Designing a minibinder against the bacterial toxin RelE

How can a small protein hold a surface that is part grease, part charge and part bare backbone? This site on the addiction module toxin RelE has an exposed strand edge offering hydrogen bonds, and helices on which nonpolar side chains lie close to acidic and basic ones. A binder must cover the nonpolar parts without leaving polar groups stranded.

The target sequence is: MKVIVRAKAKDDIDDLFAWIAKDNSTVAIKMVVNVHAHINRLETDGLAHMGHAGTVAGTLELVVYPYIIVYKVYERREIVIISVVHGARNR

The starting binder, 68 residues long, is: SDEEEDKRDYVVKPGLEGTLEMIWRNLRRLARKNGLSYKEARRVANEETKEIRKVLEKAEAERRRRQQ

Every structure here is a computer model, so each effect on binding is a prediction and not a measurement. Each round mutates the current lead, initially the starting binder, and mutations carry forward only when the variant takes over as lead.

In round 1, what happens with lysine in place of Leu27, a residue on the binder's second helix that packs against target Phe17?

Result: Predicted affinity falls, and the model cannot place the variant reliably. Lysine's positive tip may be a poor fit beside this ring, especially on a helix already rich in arginine.

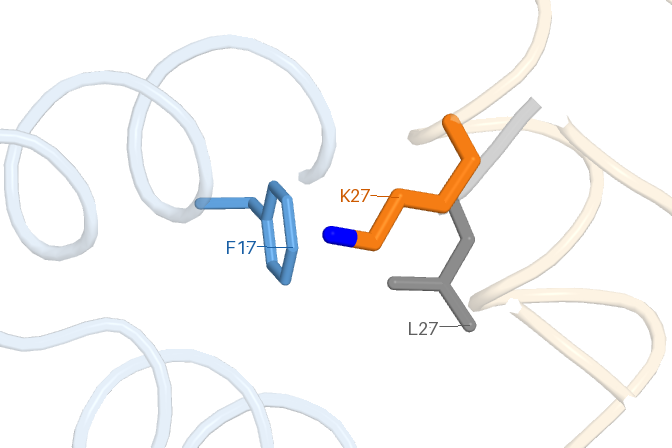
Lysine in place of Leu27 near target Phe17, with the old side chain gray, the new one orange and target residues blue. The close-ups each come from a single predicted structure, whose polar contacts are dashed; a bond that most other predictions lack is treated as absent in the text.

Round 2 puts tryptophan in place of both Asp9 and Glu48. Asp9, in the binder's loop, rests on target Arg6 and hydrogen-bonds to the backbone of target Ala7, while Glu48, on the third helix, grazes target Ile29. What follows?

Result: The variant is far inferior by the score, with no dependable bound structure. Losing aspartate's hydrogen bond could matter, as could the bulk of either ring.

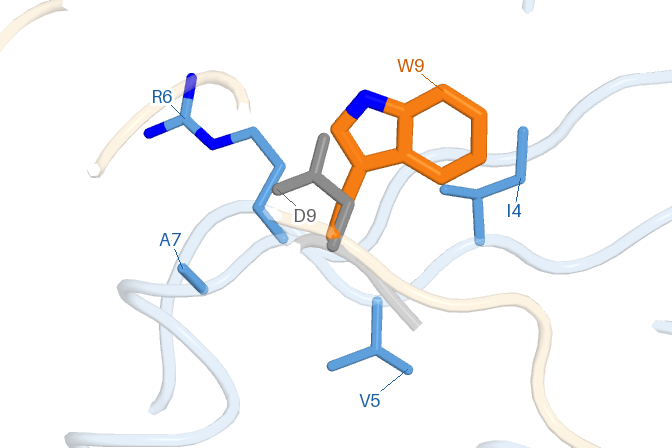
Tryptophan in place of Asp9, with target Ile4, Val5, Arg6 and Ala7.

What about round 3, with valine in place of Lys7, a first-helix residue that brushes target Ala7 and Lys10, and glutamine in place of Asp9, the neighbor of target Arg6?

Result: The pair is expected to hurt, and the binding mode becomes uncertain. A short acid may suit this basic corner better than a longer amide, though the valine could also be responsible.

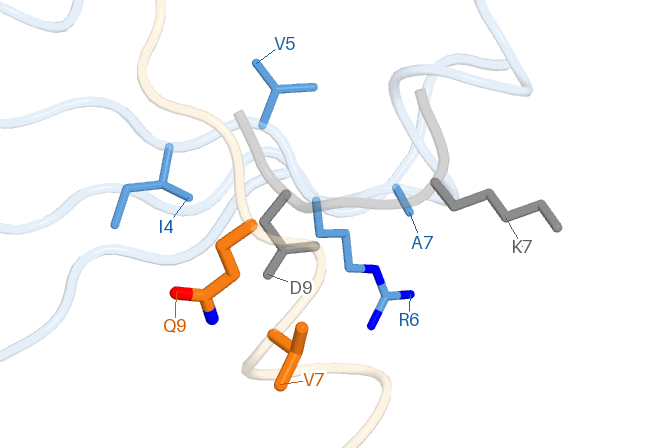
Glutamine in place of Asp9 and valine in place of Lys7, with target Ile4 through Ala7.

Round 4 combines tryptophan in place of Asp9, again beside target Arg6, with leucine in place of Asn26. On the second helix, Asn26 hydrogen-bonds to target Asp14 and His36 and lies against Phe17. How does this fare?

Result: It comes out behind in the prediction, without a trustworthy pose. Every variant lacking Asp9 has lost ground, which suggests the aspartate is useful, but each has carried a second mutation.

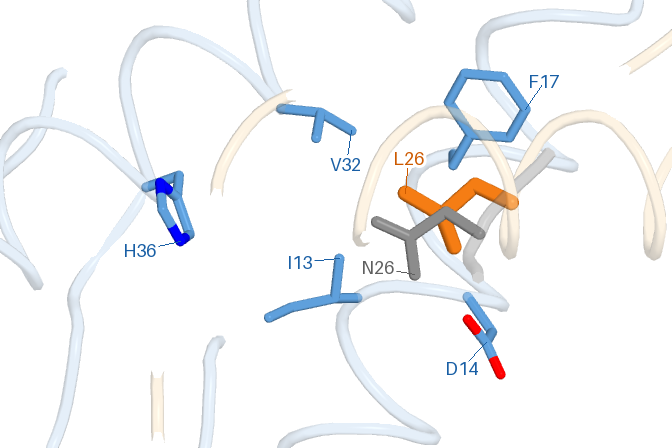
Leucine in place of Asn26, with target Asp14, Phe17, Val32 and His36.

Round 5 brings proline in place of Asn26, the partner of target Asp14, Phe17 and His36, and tyrosine in place of Arg29. That arginine forms salt bridges with target Asp11 and Asp14 but lies near the similarly charged Lys10. What is the effect?

Result: Predicted affinity rises sharply, and this becomes the current lead. Pro26 packs on target Phe17, while Tyr29 lies against target Asp14 and Ala18 and hydrogen-bonds to Asp15. The binder's Lys13 gains a backbone hydrogen bond to target His36, and its Arg25 now packs on target Lys10 and bonds to its backbone. The helix may be seating more snugly, but neither mutation can be credited alone.

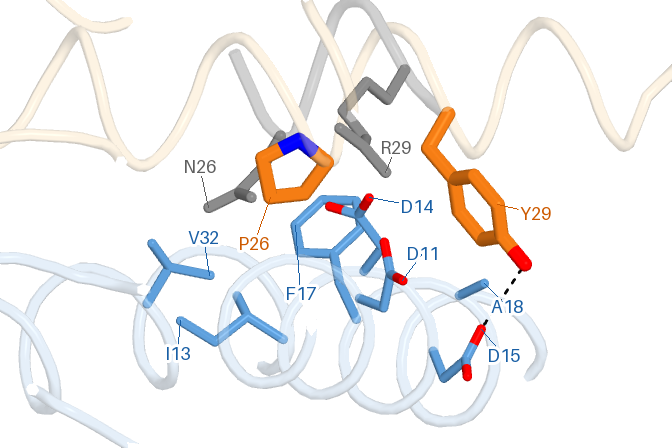
Tyrosine in place of Arg29 and proline in place of Asn26, with target Asp14, Asp15, Phe17 and Ala18.

Round 6 tests lysine in place of Leu27 on this new background, where the leucine still touches target Phe17. What does the model say?

Result: The variant falls far behind in the prediction and has no reliable placement. The repeat suggests that the trouble lies with lysine at this position.

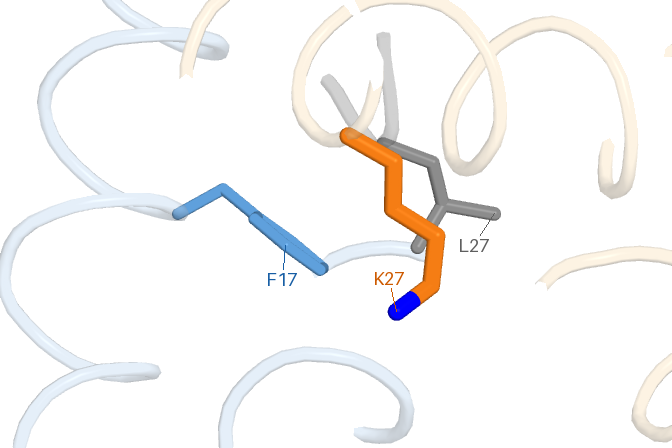
Lysine in place of Leu27, beside target Phe17.

In round 7, how does the binder respond to arginine in place of Met22, which reaches from the second helix to target His36 and Ile39?

Result: Predicted affinity drops steeply, and no convincing complex emerges. Methionine is flexible and nonpolar, whereas arginine probably pushes a charge into a largely greasy patch with little to offset it.

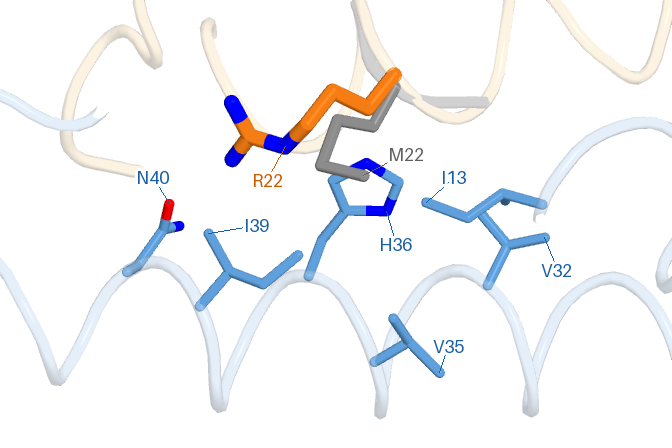
Arginine in place of Met22, with target Ile13, Val32, His36 and Ile39.

Round 8 uses threonine in place of Tyr10, a loop residue that pairs its backbone with target Val5 and packs against it. What comes of that?

Result: The variant is superior by the score and takes over as lead. Thr10 keeps the backbone pairing and adds a hydrogen bond to target Lys10. The binder's Val12 now packs on target Val5, although its Asp6 loses a backbone bond to target Lys10 and its Met22 leaves target Ile39. Threonine favors extended backbone, which plausibly suits pairing along a strand edge.

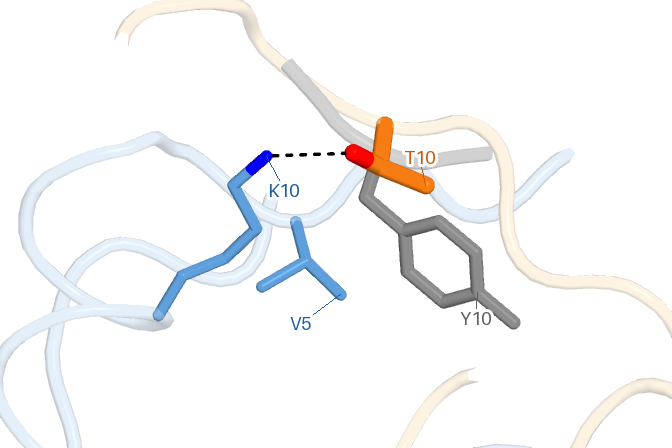
Threonine in place of Tyr10, with target Val5 and Lys10.

What if, in round 9, tyrosine stands in place of both Val12 and Pro26? The valine pairs its backbone with target Val3 and nestles among Val3, Val5 and Ile39, while the proline rests on target Phe17.

Result: This is expected to hurt badly, and the model settles on no credible pose. Either site may be too tight for an aromatic ring.

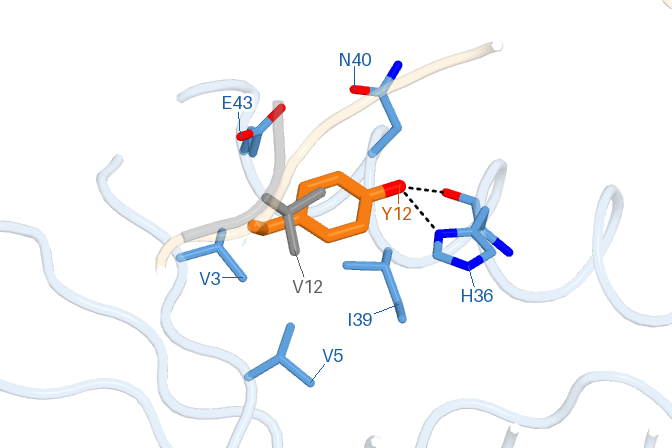
Tyrosine in place of Val12, with target Val3, Val5, His36 and Ile39.

Round 10 has lysine in place of Pro14, a loop residue skimming target His36, Asn40 and Glu43, and arginine in place of Tyr29, which contacts target Asp14, Asp15 and Ala18. Where does that leave the design?

Result: It comes out ahead in the prediction and is the new lead. Lys14 forms a salt bridge with target Glu43, and Arg29 restores those with target Asp11 and Asp14. The binder's Thr10, Met22 and Pro26 gain packing, while its Arg25 and Leu30 give up some contacts. Matching positive charges to acids is a likely explanation, though the two contributions cannot be separated. Evidently the tyrosine from round 5 is dispensable here.

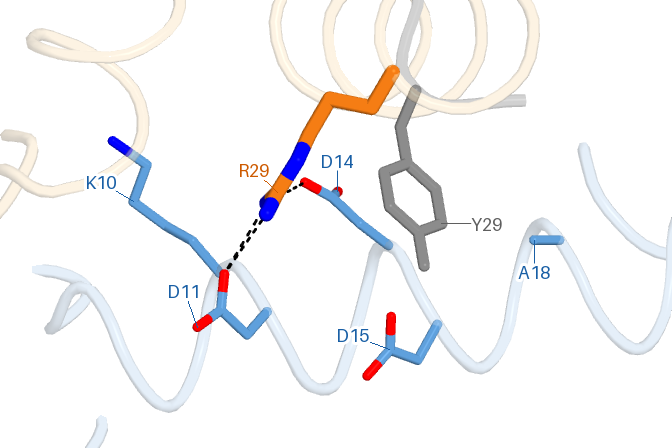
Arginine in place of Tyr29, with target Asp11, Asp14, Asp15 and Ala18.

Round 11 sets asparagine in place of Asp6, which lightly touches target Ala7 and Lys10, and phenylalanine in place of Arg8, whose backbone bonds to that lysine. How is this pair received?

Result: It is much inferior by the score. Yet Asn6 packs on target Lys10 and hydrogen-bonds to Asp11 and Asp14, Phe8 keeps the backbone bond, and the binder's Arg25 no longer crowds the target lysine's charge. These contacts do not explain the loss.

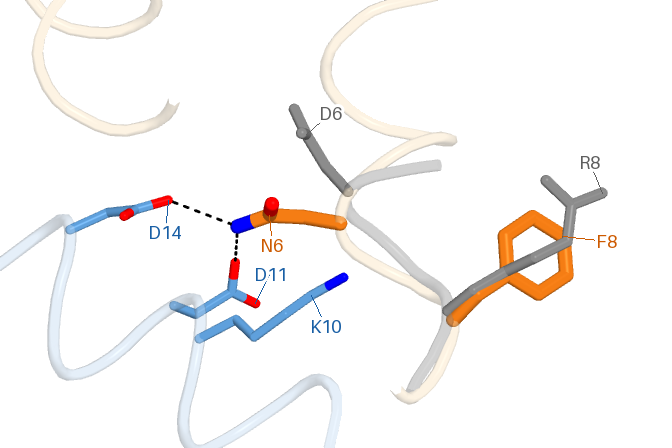
Asparagine in place of Asp6 and phenylalanine in place of Arg8, with target Lys10, Asp11 and Asp14.

In round 12, what is the effect of arginine in place of Lys14, the salt-bridge partner of target Glu43, together with histidine in place of Gly15, which just reaches target His36 and Asn40?

Result: Predicted affinity falls a long way, and the binder sits differently. Arg14 finds no stable partner, while His15 contacts target Ala37, Asn40 and Arg41. A side chain at position 15 may force the shift, but the arginine cannot be excluded.

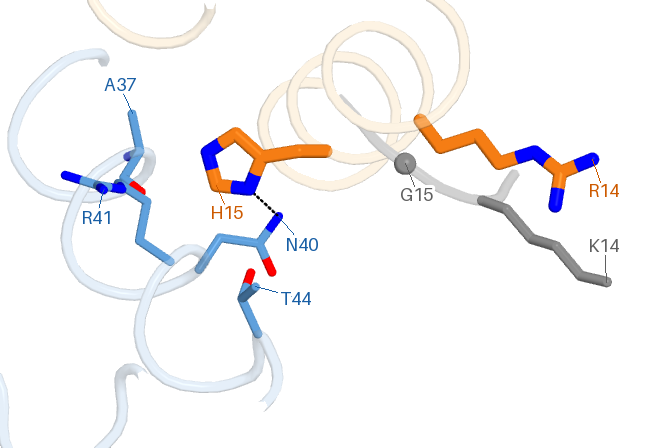
Histidine in place of Gly15 and arginine in place of Lys14, with the old binder laid onto the new pose near target Ala37, Asn40 and Arg41.

Round 13 tries asparagine in place of Pro26, which now lies against target Asp14 and Phe17, and isoleucine in place of Leu30, which is in faint contact with target Ala18. What happens?

Result: The combination lands well behind in the prediction. Asn26 hydrogen-bonds to target Asp14 and His36 and touches Val32, and Ile30 packs on target Asp14 and Phe17. However, the binder's Val12 loses target Val5 and Ile39, and its Thr10 stops packing on target Lys10. Gains along the helix may come at the loop's expense.

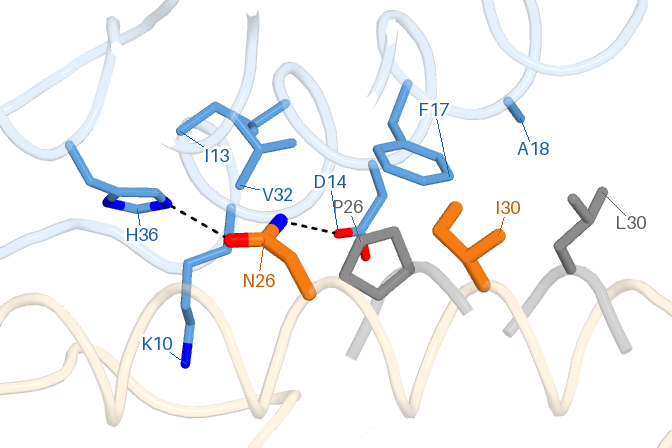
Asparagine in place of Pro26 and isoleucine in place of Leu30, with target Asp14, Phe17, Val32 and His36.

And what does round 14 give, with alanine alone in place of Pro26, the same neighbor of target Asp14 and Phe17?

Result: The mutation is expected to help, and it is carried forward. Ala26 keeps the contact with target Phe17, and the binder's Leu30 now packs on target Phe17 and Ala18, though its Met22 loses target Ile13. Alanine probably stays small enough for a close approach while supplying the helical backbone hydrogen bond that proline cannot.

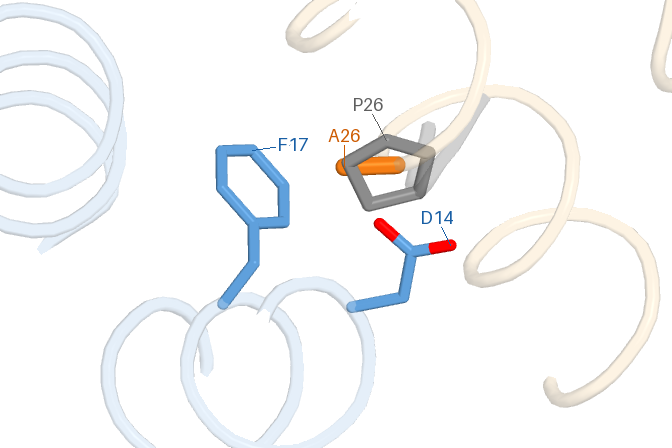
Alanine in place of Pro26, with target Asp14 and Phe17.

Round 15 installs tyrosine in place of both Gly18, which grazes target His36, and Arg25, which packs on target Lys10 and forms a salt bridge with Asp14. How does the second helix take them?

Result: Predicted affinity plunges, and the complex can no longer be modeled with confidence. The lost charge pair or crowding where the glycine sat could each account for it.

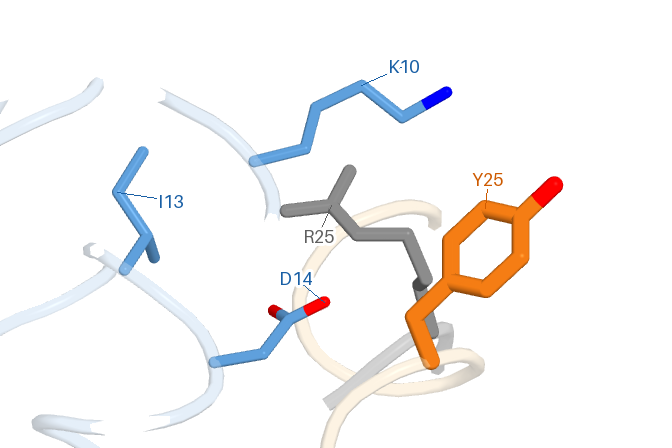
Tyrosine in place of Arg25, laid onto the earlier design's pose near target Lys10, Ile13 and Asp14.

In round 16, what follows from glycine in place of Lys13, whose backbone bonds to target His36, and glutamate in place of Leu27, which sits on target Phe17?

Result: The variant is about level by the score, so the current lead stays. Gly13 retains the bond, it and the binder's Gly15 gain backbone bonds to target Asn40, and the binder's Val11 loses target Lys2. Glu27 still packs on target Phe17, so position 27 apparently tolerates some charged residues, unless the two mutations offset each other.

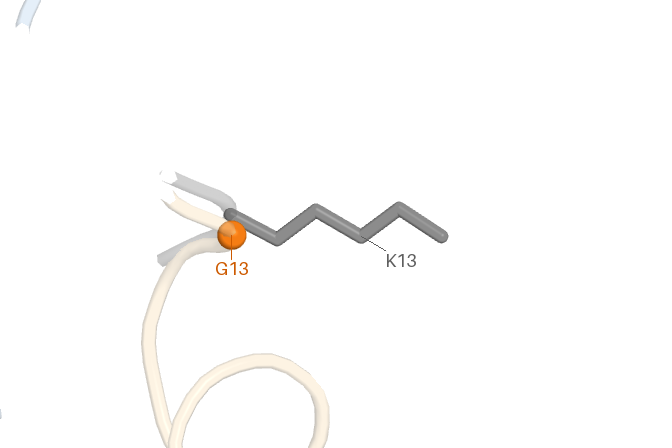
Glycine in place of Lys13, with no target residue close enough to be drawn.

What about lysine in place of Gly15 in round 17, where the loop passes lightly over target His36 and Asn40?

Result: This single mutation is expected to hurt severely, leaving the pose undetermined. Together with the histidine variant, it suggests that the loop needs glycine's small size or unusual backbone freedom.

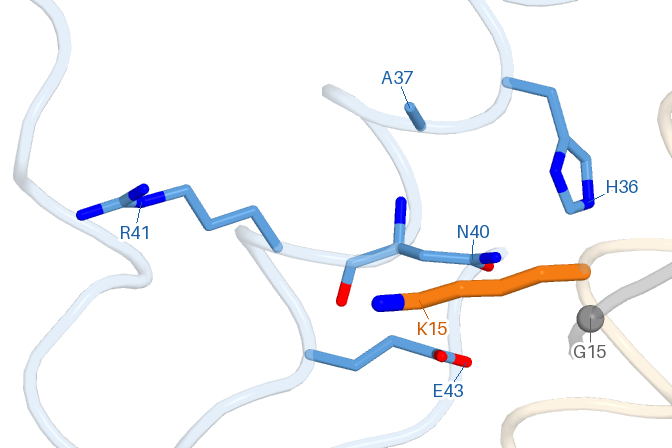
Lysine in place of Gly15, laid onto the earlier design's pose near target His36, Asn40 and Arg41.

Round 18 has aspartate in place of Glu5, a first-helix residue whose backbone bonds to target Lys10. What does the shorter acid do?

Result: Predicted affinity is essentially unchanged, and the mutation is not kept. Asp5 makes the same bond, as befits a contact that needs no particular side chain.

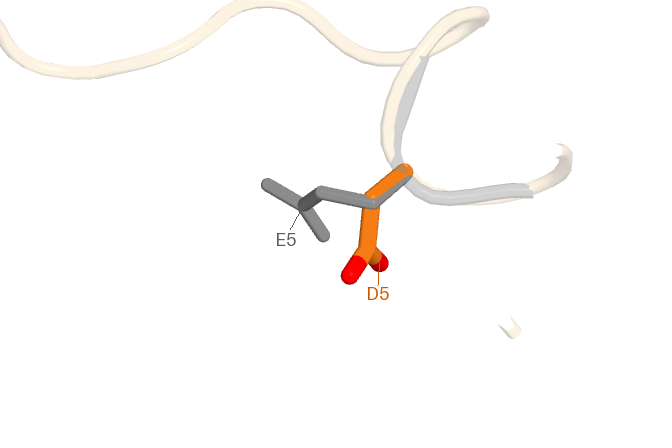
Aspartate in place of Glu5, with no target residue near enough to be drawn.

Round 19 pairs leucine in place of Asp6, on the fringe of target Ala7 and Lys10, with phenylalanine in place of Arg25, which engages target Lys10 and Asp14. What is the outcome?

Result: The variant is markedly inferior by the score. Both new side chains hardly reach the target. The binder's Arg29 trades target Asp14 for Asp15, and its Thr10 and Leu30 lose packing. Disrupted charge pairing around target Asp14 is a plausible cause, though removing the binder's Asp6 may contribute.

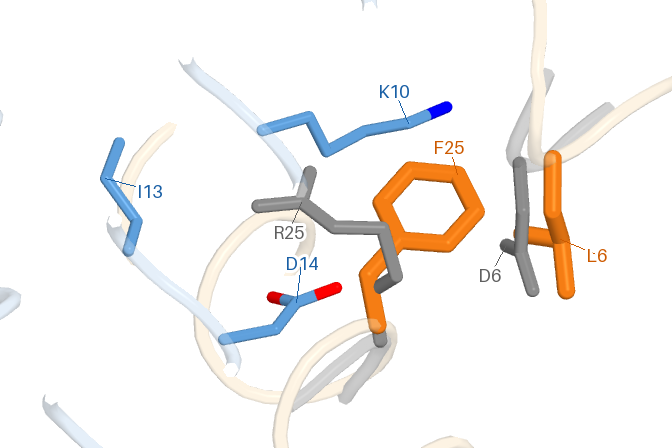
Phenylalanine in place of Arg25 and leucine in place of Asp6, with target Lys10, Ile13 and Asp14.

The best design overall is the lead from round 14, far ahead of the start in the prediction and with a confidently modeled interface. It has threonine in place of Tyr10, lysine in place of Pro14 and alanine in place of Asn26.

Its sequence is: SDEEEDKRDTVVKKGLEGTLEMIWRALRRLARKNGLSYKEARRVANEETKEIRKVLEKAEAERRRRQQ

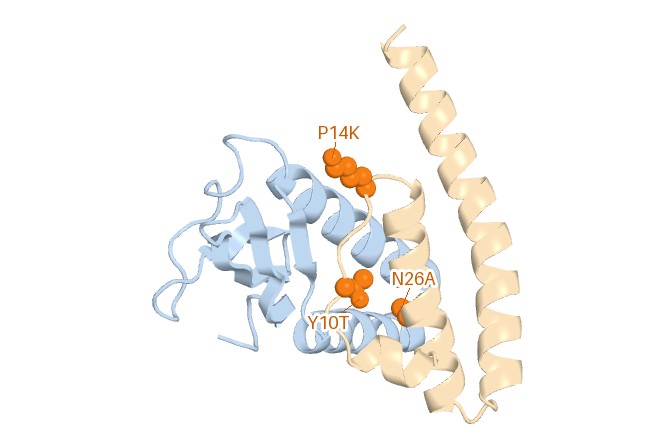
The final complex, with the target pale blue, the binder pale orange and the side chains that differ from the start as orange spheres.

So what does this target want from a binder? The predictions favor a loop that pairs its backbone with target Val3 and Val5, using threonine at binder position 10 and a compact valine at 12. They also favor keeping the binder's Asp9 beside target Arg6, its Lys14 near target Glu43, and glycine at 15.

On the second helix, the models favor nonpolar Met22 against target Val32 and His36, and small Ala26 with Leu27 and Leu30 around target Phe17. The binder's Arg25, Arg29 and Lys33 meet the acidic patch of target Asp11, Asp14 and Asp15, while its third helix adds Ile52 and Leu56 against target Ile29 and Val33.

The clearest things to avoid, by prediction, are lysine at binder position 15 or 27 and arginine at 22. Aromatic rings at 9, 12, 25 and 26 also look unpromising, although each was tested only alongside another mutation.